# Fitting a nanobody to a helical surface of DOPA 4,5-dioxygenase

This site on DOPA 4,5-dioxygenase sets small alanines and aromatic rings among amide and acidic side chains. A binder has to cover the nonpolar surface without stripping water from polar groups that it cannot pair with.

Target sequence: MILRLPGLTSPPDSRQPTPMVPQESSSFMTDPASAYHAHIYFDQDSREAALTLREQVAAAFPDLEIGRFHEREVGPHPKWSCQIAFPLEAFGTLIPWLMANRGSLTIFLHPLTGDDLADHRDLACWLGREETLKLEMFGA

Starting nanobody: DVQLQESGGGLVQAGGSLRLSCAASGSTNIGLVMGWWRQAPGKEREFVARILGLSSIKLADSVKGRFTISIDSAENTLALQMNRLKPEDTAVYYCFAVVRQLYWGQGTQVTVSS

Folding the sequences together gives this model.
């Protein structure tokens, strides 16, 4: 994790014209993303386990957005999947719970920073066995 | 297996209080999450409250400030203290637990008369 320095720029700013780009914030020292996705990966053999885990998440975390239960590969995902969208505030509660309750299912987890390629490649996190994503769609 | 038994429901006048209990049996290491959902006649189930571990509590917005959830780990008992009850709180209240599987109790009726 890279933390944003106060004033990312030298306090005296730059004598430059007001930056026209969002700034800032030195790229090393940024706040953590405010939103995340966790993808439950599964296949035909593990389909029932994934449905069960999805049901458990729905009951225990009622305010999280749970996406469609995809019984086909969609987007960059090399397996069937179901998305859980969650805010940073739920991270410290949801992720340990998933670690304890996922059984043998792989969970692919990433932030939403606005940079899809970085989110899925550089900032990816895996609970269980890592898979190879189809990153071509992000310009890889 | 975990078995959940609710108690404490009943009829109460608006503004009153009730305390629901949910006793868990079948395992001494009860699950990571316990809580309550409710269902009023003709409506979908609605989340009420859950506690994760001993300290992470989530309450539905409609009950914040009025309901309190707690767990007595010595007795394996989950409690829901319901204060300032409104007719809109009338429902069957279901206890649930998640311990590698999702378990539900049988439900206990709460009726709030105006």

All structures and binding effects described here are computed, not measured. Residues are numbered sequentially along each chain, not by an antibody scheme. Each mutant is made from, and compared with, the best design so far, called the working design.

## CDR1 and CDR2

The first mutant is Leu32→Gly + Arg50→Ser. The binder's Leu32 rests against target Trp97, and its Arg50 hydrogen-bonds to the backbone of target Ala60. One would expect this mutant to bind more weakly than the starting design. It has no reliable placement on the target, and either shortened side chain could be responsible.

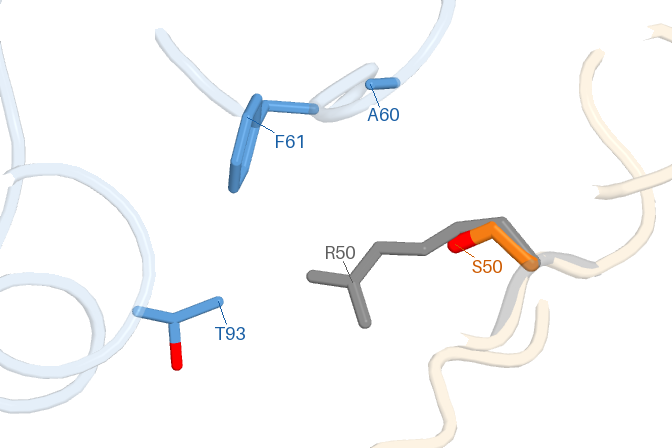
Arg50→Ser overlaid on the earlier pose, with the old side chain gray, the new one orange and target Ala60, Phe61 and Thr93 blue. Dashes in these pictures mark polar contacts in a single prediction; the text counts only contacts that most of the models share.

## CDR3 and the target helices

In Val98→Tyr + Arg100→Ser, the original valine contacts target Gln56 and Trp97, while the arginine's backbone hydrogen-bonds to target Gln56 and Asn101. The prediction flags a possible affinity loss. No dependable complex emerges. Tyrosine may be too bulky, though its effect cannot be separated from the serine's.

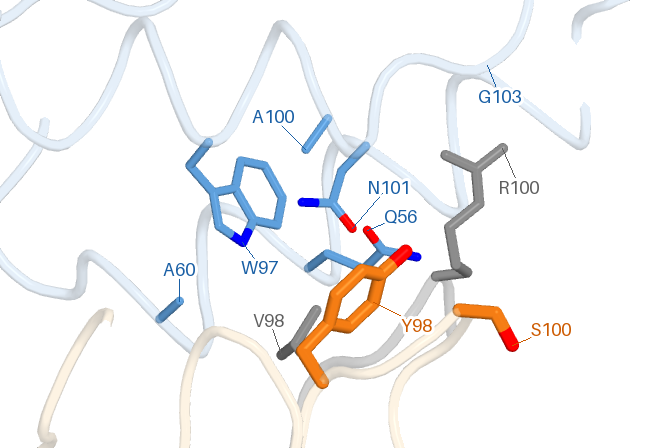
Val98→Tyr + Arg100→Ser overlaid on the earlier pose, near target Gln56, Trp97 and Asn101.

Val98→His changes only the valine lying against target Gln56 and Trp97. In the model, it renders the binder less sticky. The binding geometry becomes uncertain, suggesting that a polar ring substitutes poorly for an aliphatic group here.

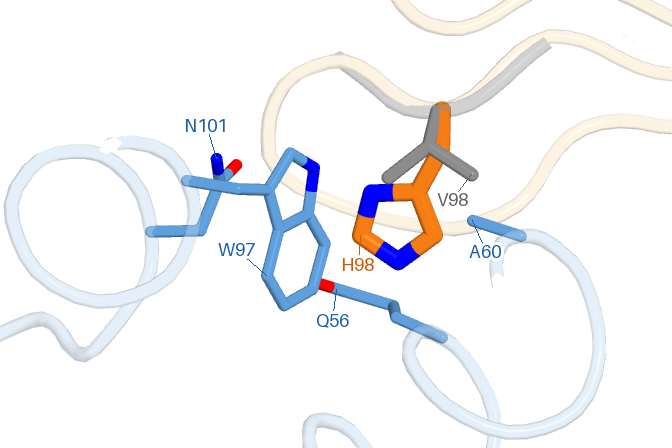
Val98→His overlaid on the earlier pose, near target Gln56, Ala60 and Trp97.

The binder is next altered by Leu102→Glu, at a residue touching target Glu55 and Ala59. Its predicted grip loosens. No settled pose is found, plausibly because the carboxylate removes nonpolar cover from the alanine and repels the target glutamate.

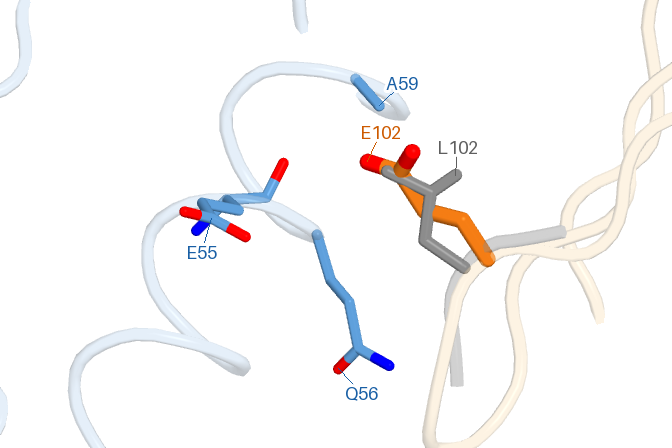
Leu102→Glu beside target Glu55, Gln56 and Ala59.

Arg100→Gly removes the side chain of the residue whose backbone bonds to target Gln56 and Asn101. This raises computed affinity, and Gly100 enters the working design. The glycine only grazes target Thr52 and Gln56, so contacts do not explain the gain. Greater backbone freedom may let the loop sit with less strain.

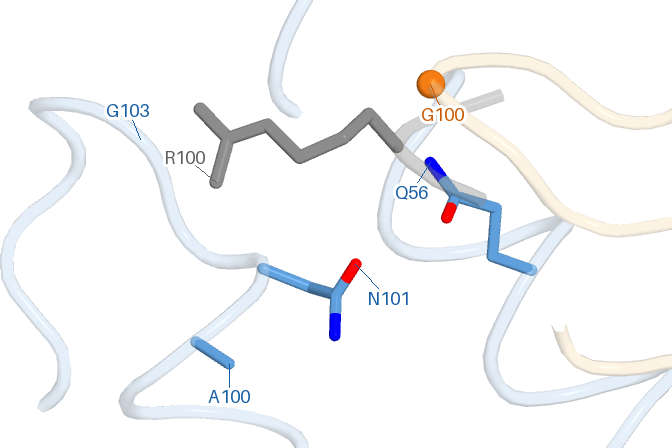
Arg100→Gly near target Gln56, Ala100 and Asn101.

## Around target Ala59 and Ala60

Arg50→Lys + Leu102→Ile replaces the hydrogen-bond donor to target Ala60 and the leucine against target Glu55 and Ala59. Relative to the working design, this makes a far poorer predicted binder, with no trustworthy pose. Charge and hydrophobicity are conserved, so side-chain shape probably matters at one or both positions.

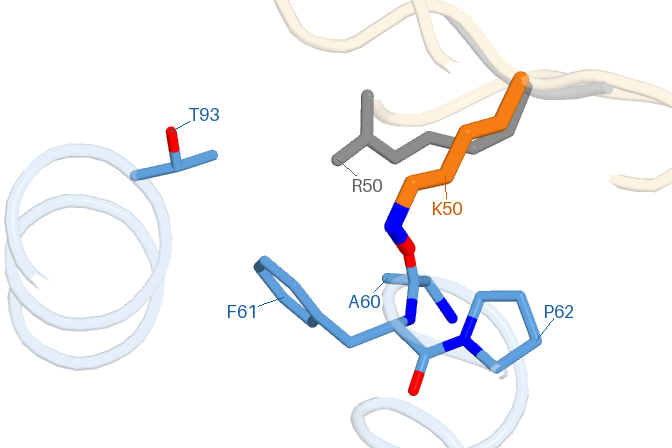
Arg50→Lys near target Ala60, Phe61 and Pro62.

Phe96→Met replaces a CDR3 ring covering target Ala59 and Ala60. Weaker binding is expected. Methionine reaches only Ala59, and the binder's framework Trp37 loses its hydrogen bond to that residue's backbone. The rigid ring may help hold this part of the interface in register.

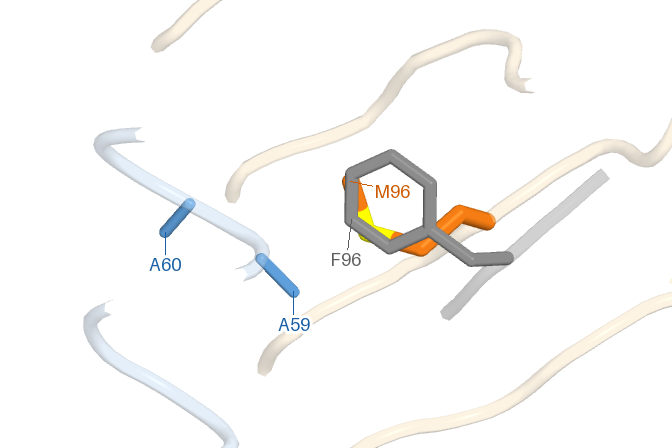
Phe96→Met beside target Ala59 and Ala60.

## Around target Gln56

Gln101→Asn shortens a CDR3 side chain that brushes target Thr52. The calculation signals a possible affinity gain, and the mutation is carried forward. The asparagine lightly touches target Thr52 and Gln56, contacts too faint to offer a clear explanation.

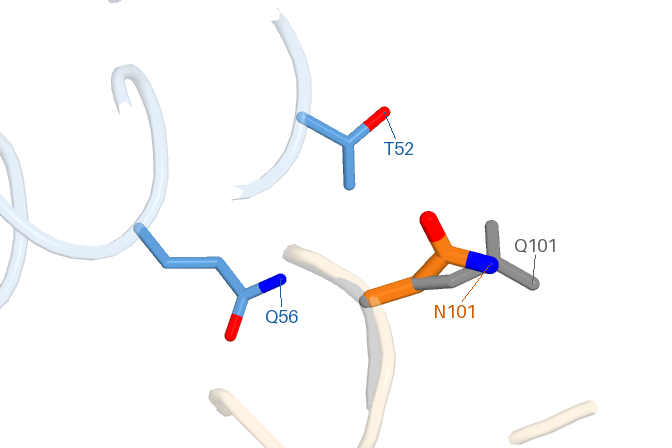
Gln101→Asn near target Thr52 and Gln56, with the earlier binder overlaid on the new pose.

Val98→Ile adds one carbon to the side chain against target Gln56 and Trp97. The modelled binder becomes stickier, and Ile98 is kept. Isoleucine retains both partners, although the binder's Lys58 loses its packing against target Asp63. A slightly larger aliphatic group probably fills this space better than valine, without the shape demands of a ring.

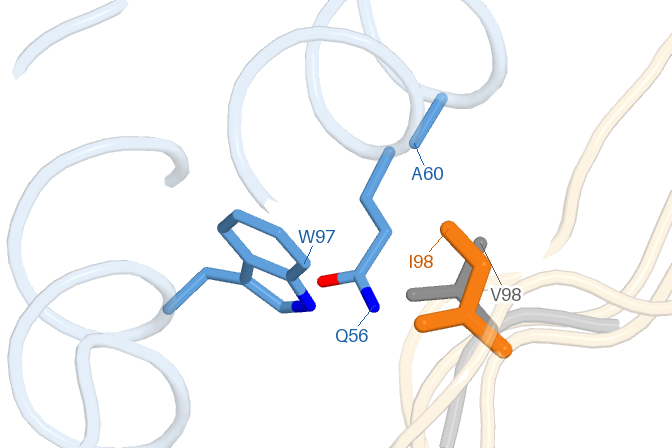
Val98→Ile among target Gln56, Ala60 and Trp97.

## CDR2 and CDR3 across the site

The binder is altered by Leu52→Trp + Asn101→Tyr, where its leucine meets target Trp97 and its asparagine skims target Thr52 and Gln56. Its computed grip weakens. Yet the new tryptophan contacts target Thr93, Pro96 and Trp97, the tyrosine lies against target Thr52, and the binder's Arg50 gains packing with target Ala60. These added contacts do not explain the loss, though either large ring might introduce strain.

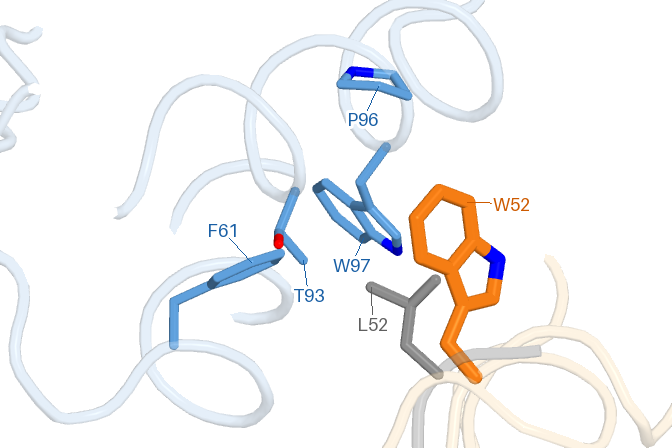
Leu52→Trp near target Phe61, Thr93, Pro96 and Trp97.

Ser56→Asp puts a charge on a CDR2 residue in marginal contact with target Thr93. It leaves predicted affinity about unchanged, and serine stays. Aspartate makes the same glancing contact, probably with its charge still in water.

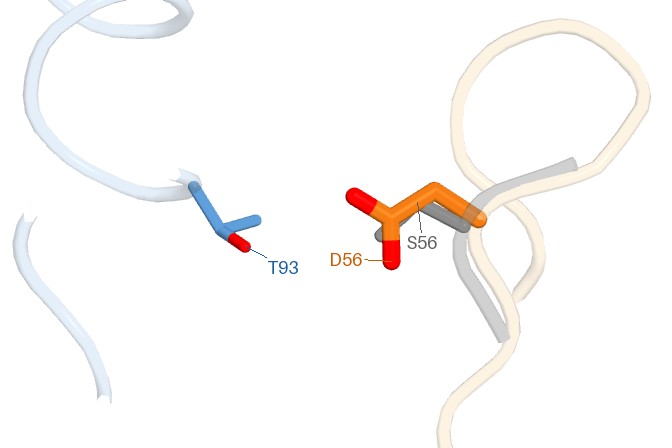
Ser56→Asp beside target Thr93.

Phe96→Met recurs in the updated working design, where the ring contacts only target Ala59. It again makes a poorer predicted binder. Methionine keeps that contact, but the binder's Trp37 once more loses its hydrogen bond, and its Lys58 no longer rests on target Pro62. The repetition supports a role for phenylalanine in positioning other contacts.

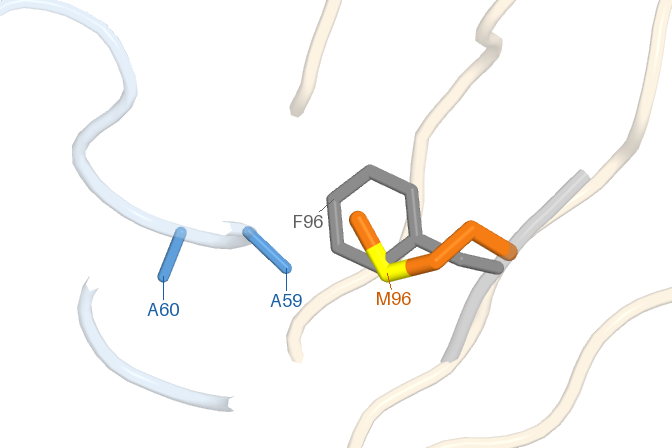
Phe96→Met with target Ala59 and Ala60.

Val99→Gly trims a CDR3 residue with no persistent target contact. One would expect the mutant to bind about as tightly, and it is not adopted. Glycine also finds no steady partner, consistent with a position outside the interface.

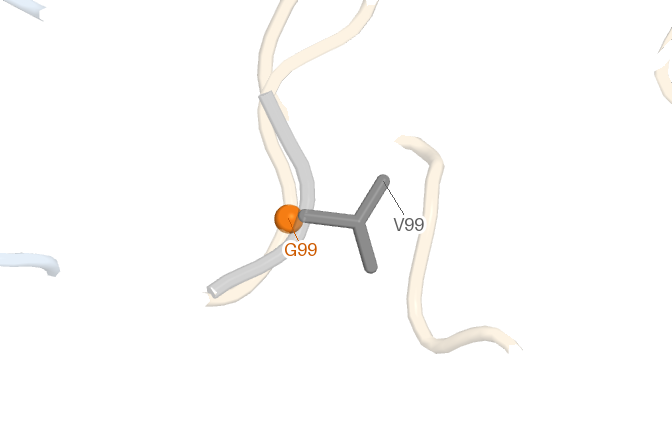
Val99→Gly, with the earlier binder overlaid on the new pose and no target residue near enough to draw.

Arg50→Gln + Leu102→Trp changes the binder's partners for the target's Ala60 backbone and its Glu55 and Ala59 surface. The prediction flags a large affinity loss. The mutant cannot be placed reliably. Glutamine may be too short, tryptophan too large, or both.

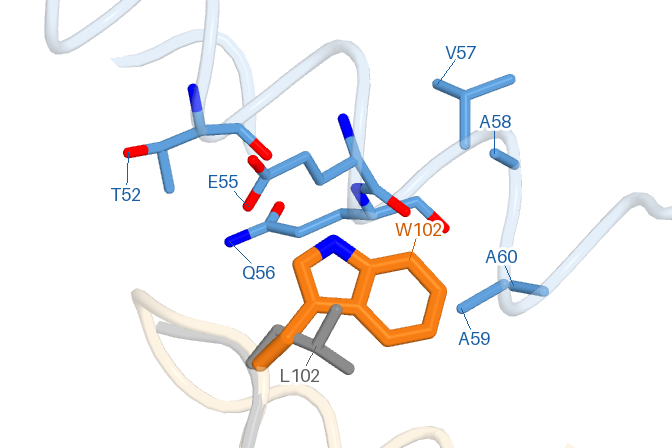
Leu102→Trp overlaid on the earlier pose, near target Glu55, Gln56 and Ala59.

Ser56→Asn revisits the binder's light contact with target Thr93. In the model, the binder is about as sticky as before, so serine remains. Asparagine, like aspartate, only brushes the threonine, suggesting that this edge accepts various small polar residues.

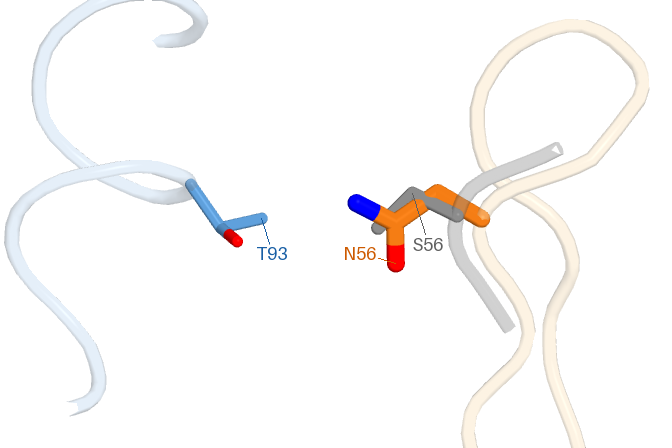
Ser56→Asn beside target Thr93.

Leu52→His alters the CDR2 leucine against target Trp97. The predicted grip loosens sharply, and no well-defined complex results. This aromatic patch probably suits a moderately sized aliphatic partner much better than a polar ring.

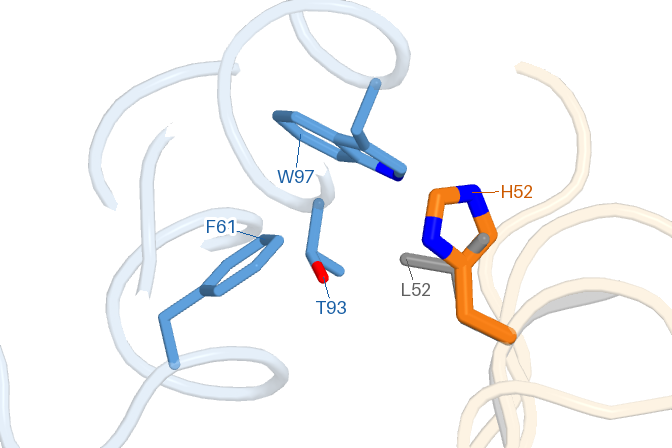
Leu52→His near target Phe61, Thr93 and Trp97.

## CDR1 and target Trp97

Ile30→Ser + Leu32→Ser replaces two nonpolar residues, neither of which steadily contacts the target in the current working design. The pair raises predicted affinity, and both mutations are kept. The binder's Ser30 has no regular partner, but its Ser32 hydrogen-bonds to target Trp97 and Asn101. A small hydroxyl pairing with the indole and amide groups plausibly explains the gain, although neither mutation is tested alone.

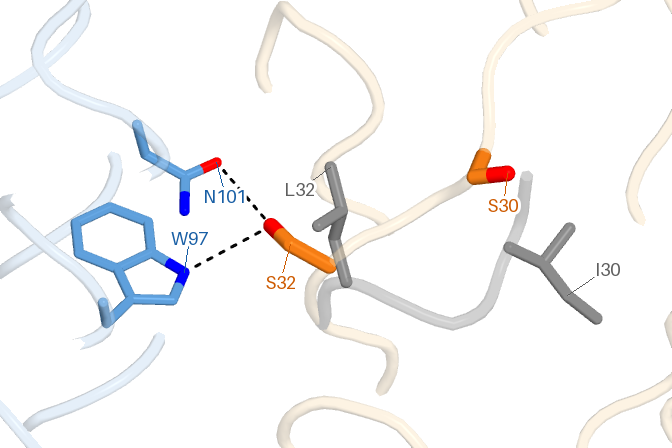
Ile30→Ser + Leu32→Ser with target Trp97 and Asn101, the earlier binder overlaid on the new pose.

In Asn29→Thr + Val33→Ala, the original asparagine lacks a stable contact, while the valine lies against target Ala60 and Trp97. The mutant is predicted to be a roughly equivalent binder and is not adopted. Threonine stays unengaged and alanine only grazes the valine's partners. The binder's Arg50 gains packing against target Ala60, which may compensate.

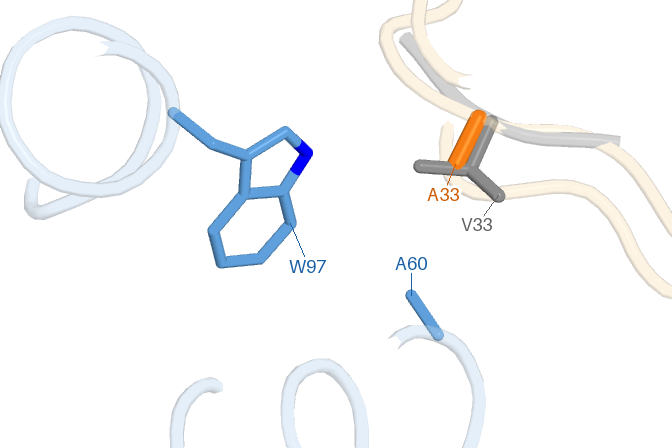
Val33→Ala beside target Ala60 and Trp97.

## The whole interface

The best design carries Ile30→Ser + Leu32→Ser + Val98→Ile + Arg100→Gly + Gln101→Asn. It is predicted to bind far better than the starting nanobody, through a confidently modelled interface.

Final sequence: DVQLQESGGGLVQAGGSLRLSCAASGSTNSGSVMGWWRQAPGKEREFVARILGLSSIKLADSVKGRFTISIDSAENTLALQMNRLKPEDTAVYYCFAIVGNLYWGQGTQVTVSS

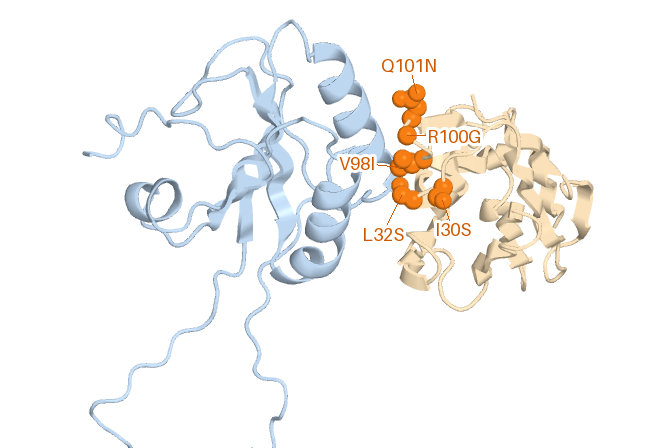
The final complex, with the target pale blue, the binder pale orange and side chains that differ from the start as orange spheres.

The predictions favor closely fitted nonpolar side chains over the target helices. The binder's Leu52 covers target Phe61 and Trp97, its Ile98 meets target Gln56 and Trp97, and its Phe96 and Leu102 converge on target Ala59. The framework aromatics Trp37 and Phe47, neither of them varied, lie against target Pro62.

Around these, the favored design pairs polar groups. Its Trp37 and Arg50 bond to the target backbone at Ala59 and Ala60, its Lys58 forms a salt bridge with target Asp63, and its Ser32 bonds to target Trp97 and Asn101. In CDR3, the predictions prefer the shorter Asn101 and Gly100, whose backbone bonds to target Gln56 in the final complex. Binder positions 29, 33, 56 and 99 appear tolerant of the substitutions tried.

The predictions disfavor histidine at binder positions 52 and 98, glutamate at 102 and methionine at 96. Bulky aromatics at 52, 98, 101 or 102, and any replacement of Arg50, also warrant caution, although that evidence comes only from paired mutations.